Designing a nanobody against a DUF6883 domain-containing protein

The target is a DUF6883 domain-containing protein, or possibly one domain of it. Its binding site combines a helical surface with neighbouring loops.

Target sequence: MNINFLPNADKAQVGHEKIIKYLLSESHPDGRAKAVFFIKSGFTVKQWDVLAESLRKHGIIYPVVKTVKSEYGVRYCIEGPIETPNGSNPNIRTVWIVEEGCTKPRLITAYPVRRKE

Starting nanobody: EVQLVESGGGLVQPGRSLTLSCAASGFTFSGNLMGWYRQAPGKQRELVAAIFSDRTRLADSVKGRFTISRDNAKNSIYLQMNSLRPEDTALYYCAALFGGPKKDYWGQGTQVTVSS

Modelled complex:
């Protein structure tokens, strides 16, 4: 049985706006709970690149747990601990898309999950 | 500044083994994603192996044959390459993978040639 990894994960993109306006934005209606979680883990808007690095590392080193195909591309769900500034290193799911016609993955979202799922 | 120095490449016969070493300086080695890439002539550079904390990732083409390891005391990573094949012939690079907005750092490479 082959363990699958995110294709082209080392070329994955984690967008500045995704982090600033969603993952670290307590005012975003769909992202607020995620932002509270990441801020409590020690991430800050000033050092948004630290979260971007941790998310990219997560997408490279941990295996895909779920793949969802659609007409817009393929989504990959990856689970594992994320390295955090406060050292808690909680288990999270990152969700990536490789859009139809593209080769590089792009981060859609990230959120905490229970271990052993 | 980050420096990465590879060693251990050479000419070997198919089926034999080599160990590549990469010594890193200029950053805290633990907590960083490190990897081995290779580039064969006329091909794009590809990720061969990565290591972060206690997790490793290997390219499908080398699973069961290659192993990546780390020695934090020596600030070094290693690539153990067993059962080498002619298609493993490439320039092998060590890399520090810091993430999308930050620059990744590369060594100069060490040549591995697998030929009869």
């Amino acid at each position: 049985m082959n363990i699958n990894f995110l294709p082209n994960a080392d070329k994955a993109q984690v967008g500045h706006e995704k982090i600033i306006k969603y993952l670290l934005s307590e005012s975003h209606p769909d992202g607020r709970a995620k932002a509270v979680f990441f801020i409590k883990s020690g991430f800050t808007v000033k050092q948004w690149d630290v979260l971007a690095e941790s998310l990219r590392k997560h997408g490279i080193i941990y295996p895909v747990v779920k793949t969802v195909k659609s007409e817009y591309g393929v989504r990959y769900c990856i689970e594992g601990p994320i390295e955090t500034p406060n050292g808690s290193n909680p288990n999270i799911r990152t969700v990536w898309i490789v859009e139809e016609g593209c080769t590089k993955p792009r981060l859609i979202t990230a959120y905490p999950v229970r271990r052993k799922e | 500044e980050v420096q990465l120095v590879e060693s251990g490449g050479g000419l070997v016969q198919p089926g034999r083994s080599l160990t590549l070493s990469c010594a890193a300086s200029g950053f805290t080695f633990s907590g960083n994603l490190m990897g081995w890439y290779r580039q064969a002539p006329g091909k794009q550079r590809e990720l061969v192996a990565a290591i972060f904390s206690d997790r490793t990732r290997l390219a499908d083409s080398v699973k069961g044959r290659f192993t990546i390891s780390r020695d934090n005391a020596k600030n070094s990573i290693y690539l153990q390459m067993n059962s080498l094949r002619p298609e493993d012939t490439a320039l092998y690079y060590c890399a520090a993978l810091f993430g999308g907005p930050k620059k990744d750092y590369w060594g100069q490479g060490t040549q591995v040639t697998v030929s009869s």

Residues are numbered sequentially along each chain, not by an antibody scheme. Initially, the nanobody meets helical target residues including R56, K57, I60 and I61, and loop residues including F5, D10 and Y62. Every replacement is in the nanobody, and target residues are identified as such. All structures and outcomes here are computed predictions, and none has been measured.

1. Problem: In CDR3, P101 rests against target W48 and D49, while L97, G100 and K102 only graze the target helix. What does L97->F/G100->A/P101->G/K102->G do? Solution: The candidate ranks far worse than the starting design, which is retained. No reliable binding arrangement emerges. Losing proline's rigidity or crowding position 97 might unsettle the loop, but the replacements cannot be judged separately.

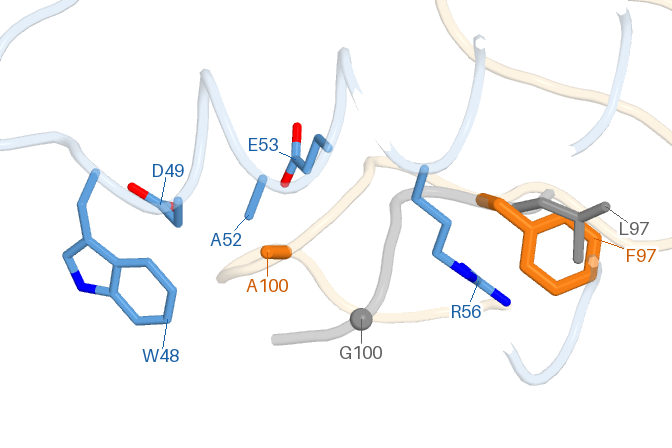
G100->A/L97->F is overlaid on the earlier pose near target W48, E53 and R56, with old side chains gray, new ones orange and target residues blue. Throughout, dashed lines are the polar contacts of just the one model drawn; the text counts only contacts that most of the models share.

2. Problem: G99 in CDR3 lightly contacts target E53 and R56. How does G99->Y fare? Solution: It is predicted to be strongly deleterious, and glycine stays. The nanobody cannot be placed with confidence, perhaps because the ring lacks room or the loop needs glycine's backbone freedom.

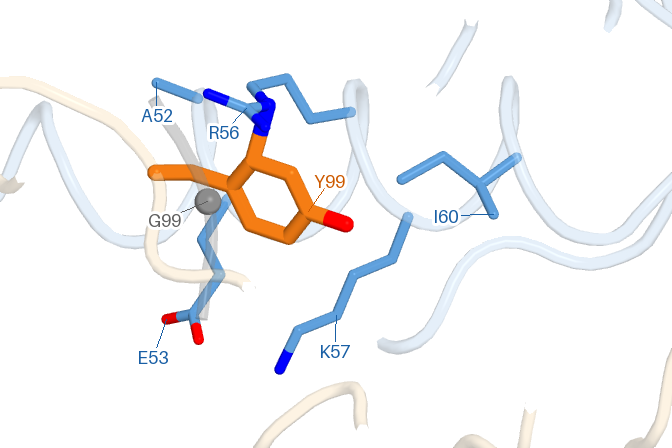
G99->Y is shown beside target E53, R56 and K57.

3. Problem: L33 in CDR1 packs against target K57 and I60. What follows from L33->F? Solution: The candidate ranks worse and is dropped. Its docking is uncertain. Both side chains are hydrophobic, so the larger, flat ring probably has the less suitable shape.

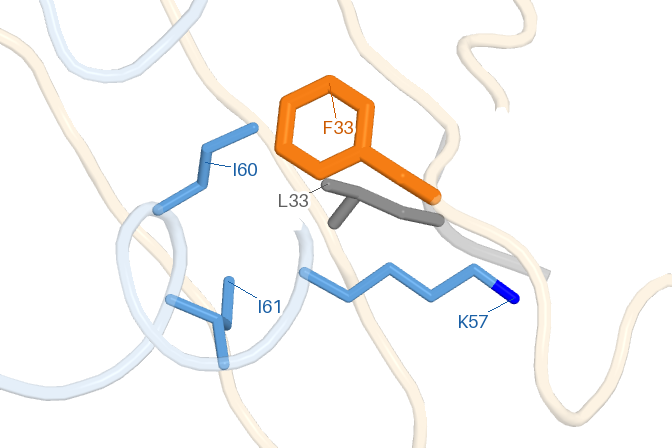
L33->F is overlaid on the earlier pose near target K57, I60 and I61.

4. Problem: R55 in CDR2 lies against target Y62. In CDR3, P101 meets target W48 and D49, and D104 forms a salt bridge with target R56. How does R55->S/P101->L/D104->Y compare? Solution: It ranks far worse, leaving the starting design in place. There is no dependable model of the complex. Removing the charge pair may contribute, although it is not tested alone.

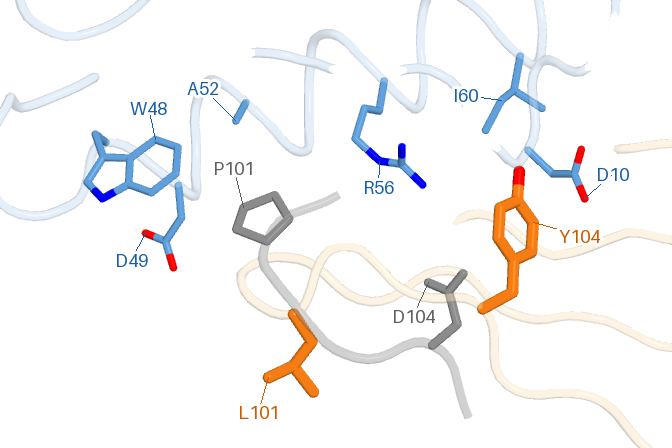
P101->L/D104->Y appears with target W48, D49 and R56.

5. Problem: What happens when R55, lying against target Y62, is changed alone by R55->N? Solution: The replacement is predicted to be beneficial and is carried forward. Asparagine still meets target Y62, so that contact does not need a long, charged side chain. The contacts themselves do not explain the gain.

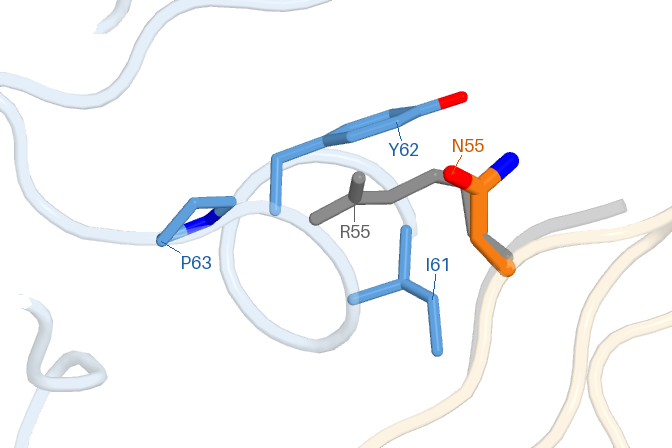
R55->N is shown with target I61, Y62 and P63.

6. Problem: In CDR2, F52 contacts target I61, while R57 lies against target F5 and hydrogen-bonds to the backbone of target L6 and I60. G31 in CDR1 grazes target K57 and E83, and G100 grazes target E53 and R56. What does G31->K/F52->A/R57->N/G100->Q do? Solution: It ranks better and becomes the best design so far. The nanobody shifts, and N57 hydrogen-bonds to the backbone of target N4, I60 and Y62 while packing against target N4, F5 and I61. A52 retains target I61, and K31 and Q100 make only marginal contact. L47 and A50 now meet target F5, and L58 gains a backbone hydrogen bond to target N4. L33, L47 and P101 lose their packing with target I61, D10 and D49, respectively. Asparagine's short amide, both donor and acceptor, plausibly draws CDR2 closer, but no single replacement can be credited.

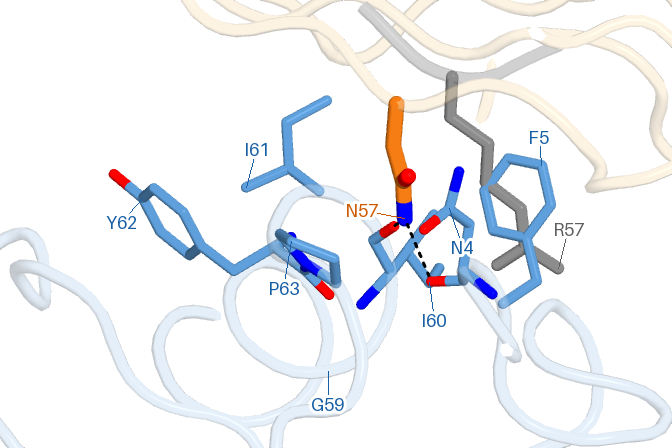
R57->N is shown among target N4, F5, I60, I61 and Y62.

7. Problem: N55 contacts target Y62, while L58 in CDR2 and L97 make backbone hydrogen bonds to target N4 and R56, respectively. How does N55->L/L58->H/L97->Q fare? Solution: The combination is predicted to be strongly deleterious and is discarded. No clear placement results. Backbone bonds do not require a particular side chain, so the earlier contacts leave the cause unclear.

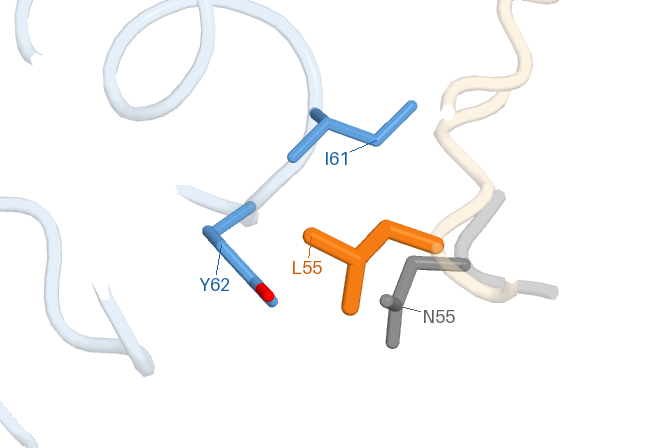
N55->L is overlaid on the earlier pose beside target I61 and Y62.

8. Problem: A52 in CDR2 sits against target I61. What is the effect of A52->L? Solution: The candidate ranks better, and leucine is kept. It preserves the contact with target I61 and also reaches target K57. The longer side chain probably fills space between the isoleucine and the lysine's hydrocarbon stem.

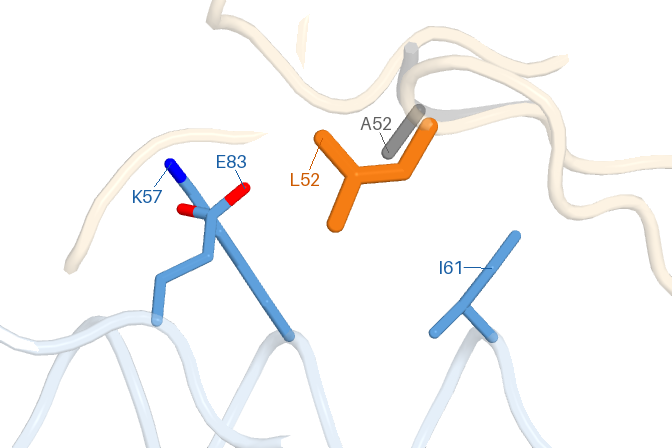
A52->L appears with target K57, I61 and E83.

9. Problem: K31 in CDR1 only brushes target K57. What does K31->T do? Solution: It is predicted to be neutral, so lysine stays. Threonine makes the same faint contact, suggesting that this peripheral position contributes little.

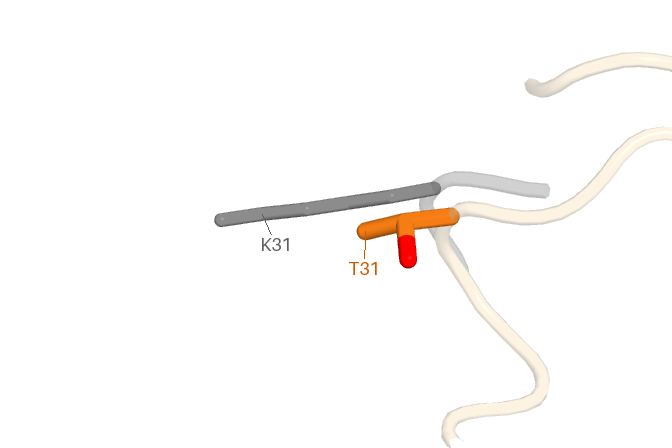
K31->T is shown with no target residue near enough to draw.

10. Problem: P101 now rests against target K11 and R56. K31 brushes target K57, while L97 and Q100 skim target R56 and nearby residues. How does K31->T/L97->F/Q100->A/P101->G compare? Solution: It ranks worse than the best design so far and is set aside. G101 has no persistent contact, and T31, F97 and A100 touch the target only lightly. Since K31->T alone is neutral, the CDR3 changes are the likelier cause, perhaps because nothing replaces the lost packing.

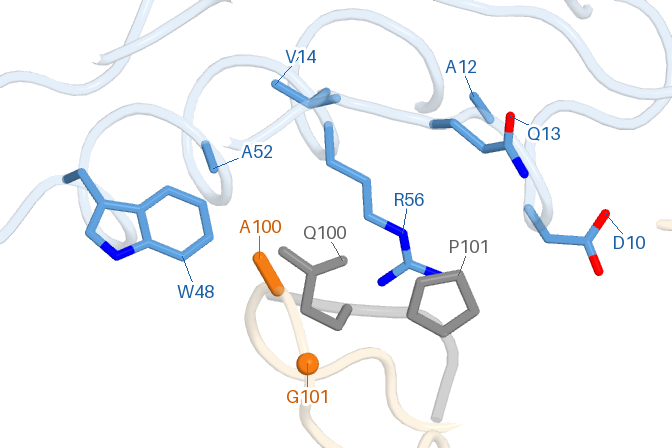
Q100->A/P101->G is shown near target W48, A52 and R56.

11. Problem: L58 makes a backbone hydrogen bond to target N4, P101 contacts target K11 and R56, and K102 has no lasting target partner. What follows from L58->I/P101->G/K102->G? Solution: This set is predicted to be beneficial and is carried forward. I58 keeps the backbone bond, and neither glycine holds a contact, but F98 in CDR3 now packs against target E53, R56 and K57. A more flexible loop may let that ring settle onto the helix, though the three contributions are not separated.

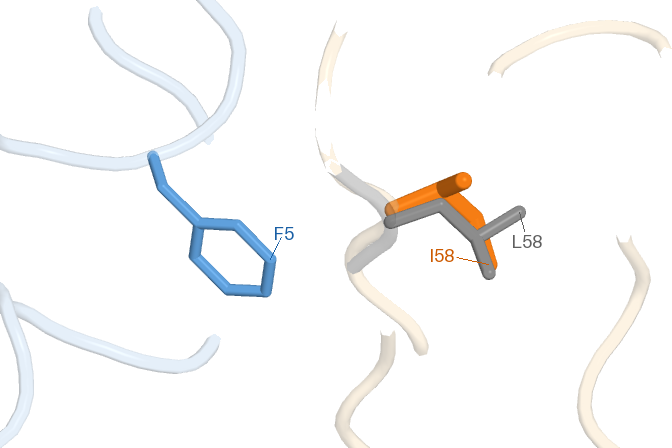
L58->I is shown beside target F5.

12. Problem: S53 in CDR2 makes no consistent contact with the target. How does S53->R fare? Solution: The ranking is about the same, and serine remains. Arginine just reaches target E83. Despite their opposite charges, the pair is probably too loose or too exposed to water to matter.

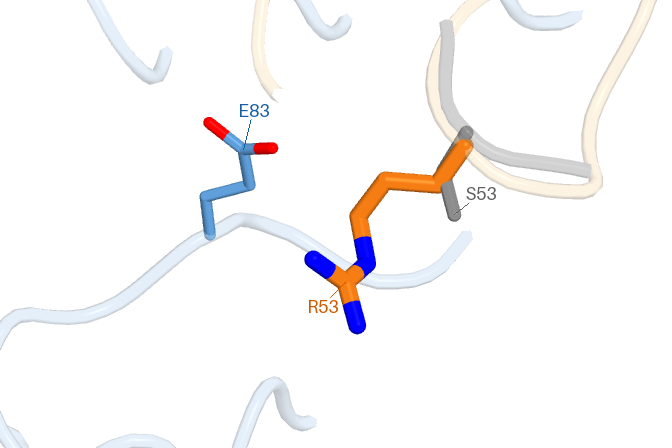
S53->R appears near target E83.

13. Problem: N57 hydrogen-bonds to the backbone of target N4, I60 and Y62. What does N57->D do? Solution: The candidate ranks far worse, so asparagine is retained. No trustworthy complex is predicted. Aspartate is nearly the same size, but its side chain cannot donate hydrogen bonds and would probably bury a negative charge near backbone carbonyls.

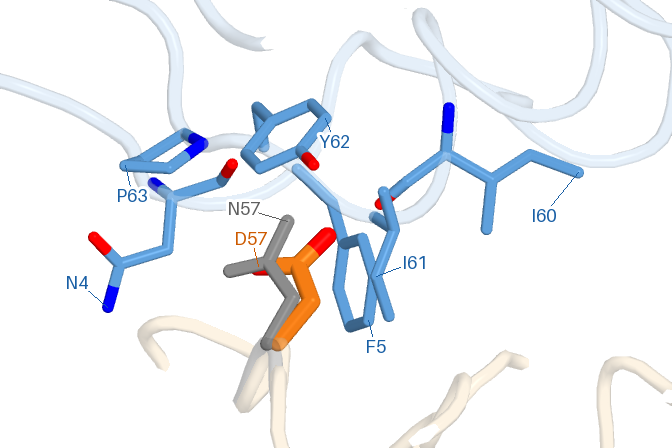
N57->D is overlaid on the earlier pose among target N4, I60 and Y62.

14. Problem: L33 and L52 together cover target K57, I60 and I61, A50 in CDR2 meets target F5, and N57 bonds to the target backbone. How does L33->Q/A50->L/L52->I/N57->L compare? Solution: It is predicted to be strongly deleterious and is not kept. The binding geometry is unresolved. Leucine cannot reproduce the side-chain hydrogen bonds of N57, and added polarity at 33 or bulk at 50 could also interfere.

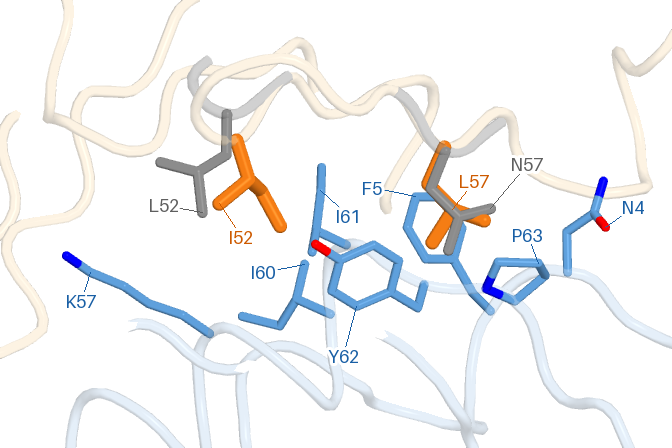
L52->I/N57->L is overlaid on the earlier pose near target F5, K57 and I61.

15. Problem: In CDR2, N57 and I58 both hydrogen-bond to target N4, while A59 lies against target F5. What is the effect of N57->E/I58->Q/A59->V? Solution: The best design so far stands, as this candidate ranks far worse. It cannot be positioned reliably. Glutamate likely shares aspartate's difficulty at 57, although the other replacements may add to the loss.

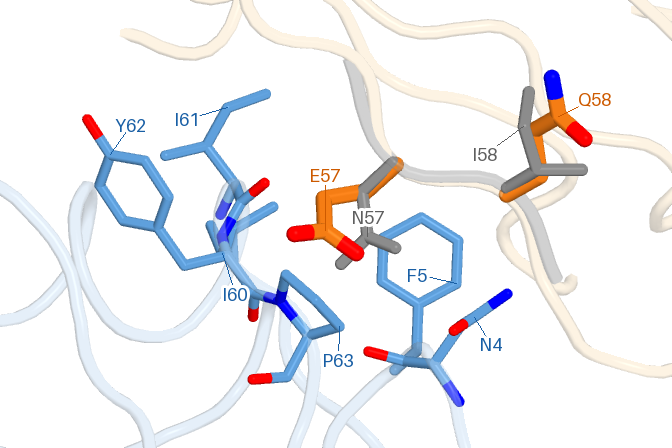
N57->E/I58->Q is overlaid on the earlier pose beside target N4, F5 and Y62.

16. Problem: F98 lies across target E53, R56, K57 and I60. What does F98->G do? Solution: The replacement is predicted to be deleterious, and phenylalanine stays. Glycine only skims the helix, and N57 loses its bond to the backbone of target Y62. L33 gains contact with target I61 and D104 forms a salt bridge with target R56, but these apparently do not make up for the ring's broad packing surface.

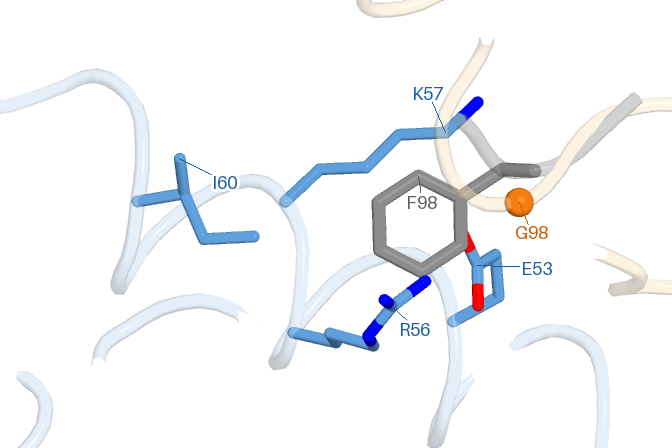
F98->G is shown with target E53, R56, K57 and I60.

17. Problem: N57 bonds to the target backbone, L97 brushes target D10 and I60, and F98 covers the target helix. How does N57->R/L97->F/F98->R fare? Solution: It ranks far worse and is dropped. The nanobody shifts, with R57 again bonding to the backbone of target L6 and I60. F97 packs against target K57 and I60, and both F97 and R98 make backbone hydrogen bonds to target K57. Earlier contacts return, including the D104 salt bridge, but L47 and A50 lose target F5, and L52 loses target K57. The long arginine at 57 may push CDR2 back toward its starting position, compounding the loss of the ring at 98.

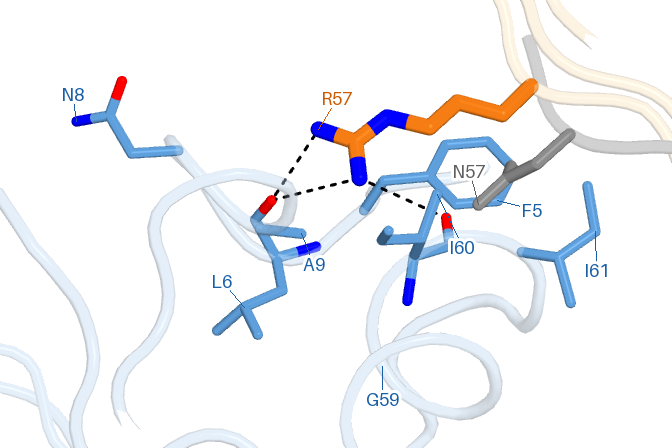
N57->R appears among target F5, L6, I60 and I61.

18. Problem: A50 contacts target F5, N57 and I58 bond to target N4, and F98 rests on the target helix. What follows from A50->V/N57->G/I58->A/F98->W? Solution: A strongly deleterious effect is predicted, and none of the replacements is kept. No convincing complex emerges. Removing the amide at 57 is a plausible cause, though larger side chains at 50 and 98 might also crowd the interface.

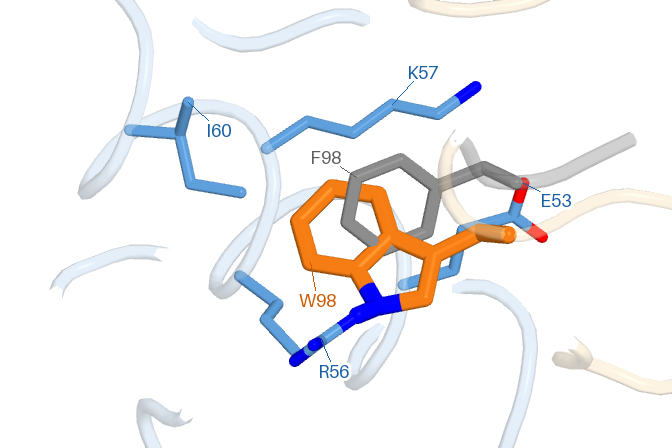
F98->W is shown beside target E53, R56, K57 and I60.

19. Problem: L33, L52 and F98 all pack around target K57, while I58 bonds to target N4. How does L33->W/L52->H/I58->T/F98->W compare? Solution: The candidate ranks far worse and is discarded. Its placement is uncertain. Three larger side chains may overfill one patch, consistent with L33->F, but the individual effects are unknown.

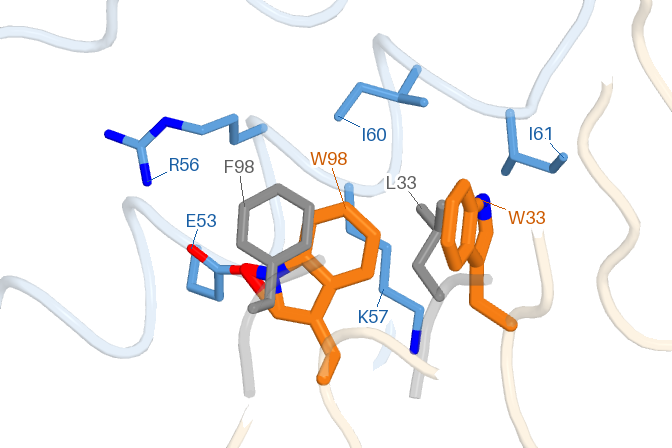
L33->W/F98->W is overlaid on the earlier pose near target R56, K57, I60 and I61.

The best design overall is candidate 11, which ranks far better than the start and carries G31->K/F52->L/R55->N/R57->N/L58->I/G100->Q/P101->G/K102->G. Its interface is predicted with confidence.

Final nanobody: EVQLVESGGGLVQPGRSLTLSCAASGFTFSKNLMGWYRQAPGKQRELVAAILSDNTNIADSVKGRFTISRDNAKNSIYLQMNSLRPEDTALYYCAALFGQGGKDYWGQGTQVTVSS

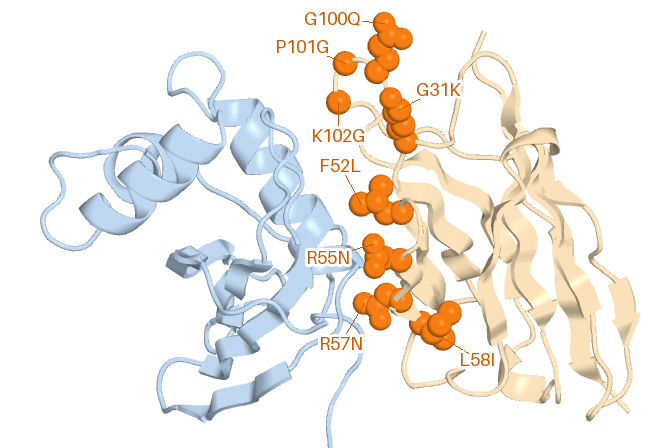
The whole final complex shows the target in pale blue and the nanobody in pale orange, with side chains that differ from the start as orange spheres.

Against this target, the predictions favor a short, neutral amide at nanobody position 57, where asparagine bonds to the backbone of target N4, I60 and Y62. Around it, I58 and D60 hydrogen-bond to target N4, the nonpolar L47, A50 and A59 meet target F5, and asparagine is preferred to arginine at 55, beside target Y62. Framework Y37 keeps its hydrogen bond to target D10. On the helix, the predictions favor leucines at 33 and 52 and phenylalanine at 98, gathered around target K57, I60 and I61. Glycines at 101 and 102 may help that ring settle.

The predictions disfavor aspartate at 57, phenylalanine at 33, removal of the ring at 98 and, in the starting loop, tyrosine at 99. Every combination that replaces N57 also ranks far worse, while the single replacements at 31 and 53 make little predicted difference.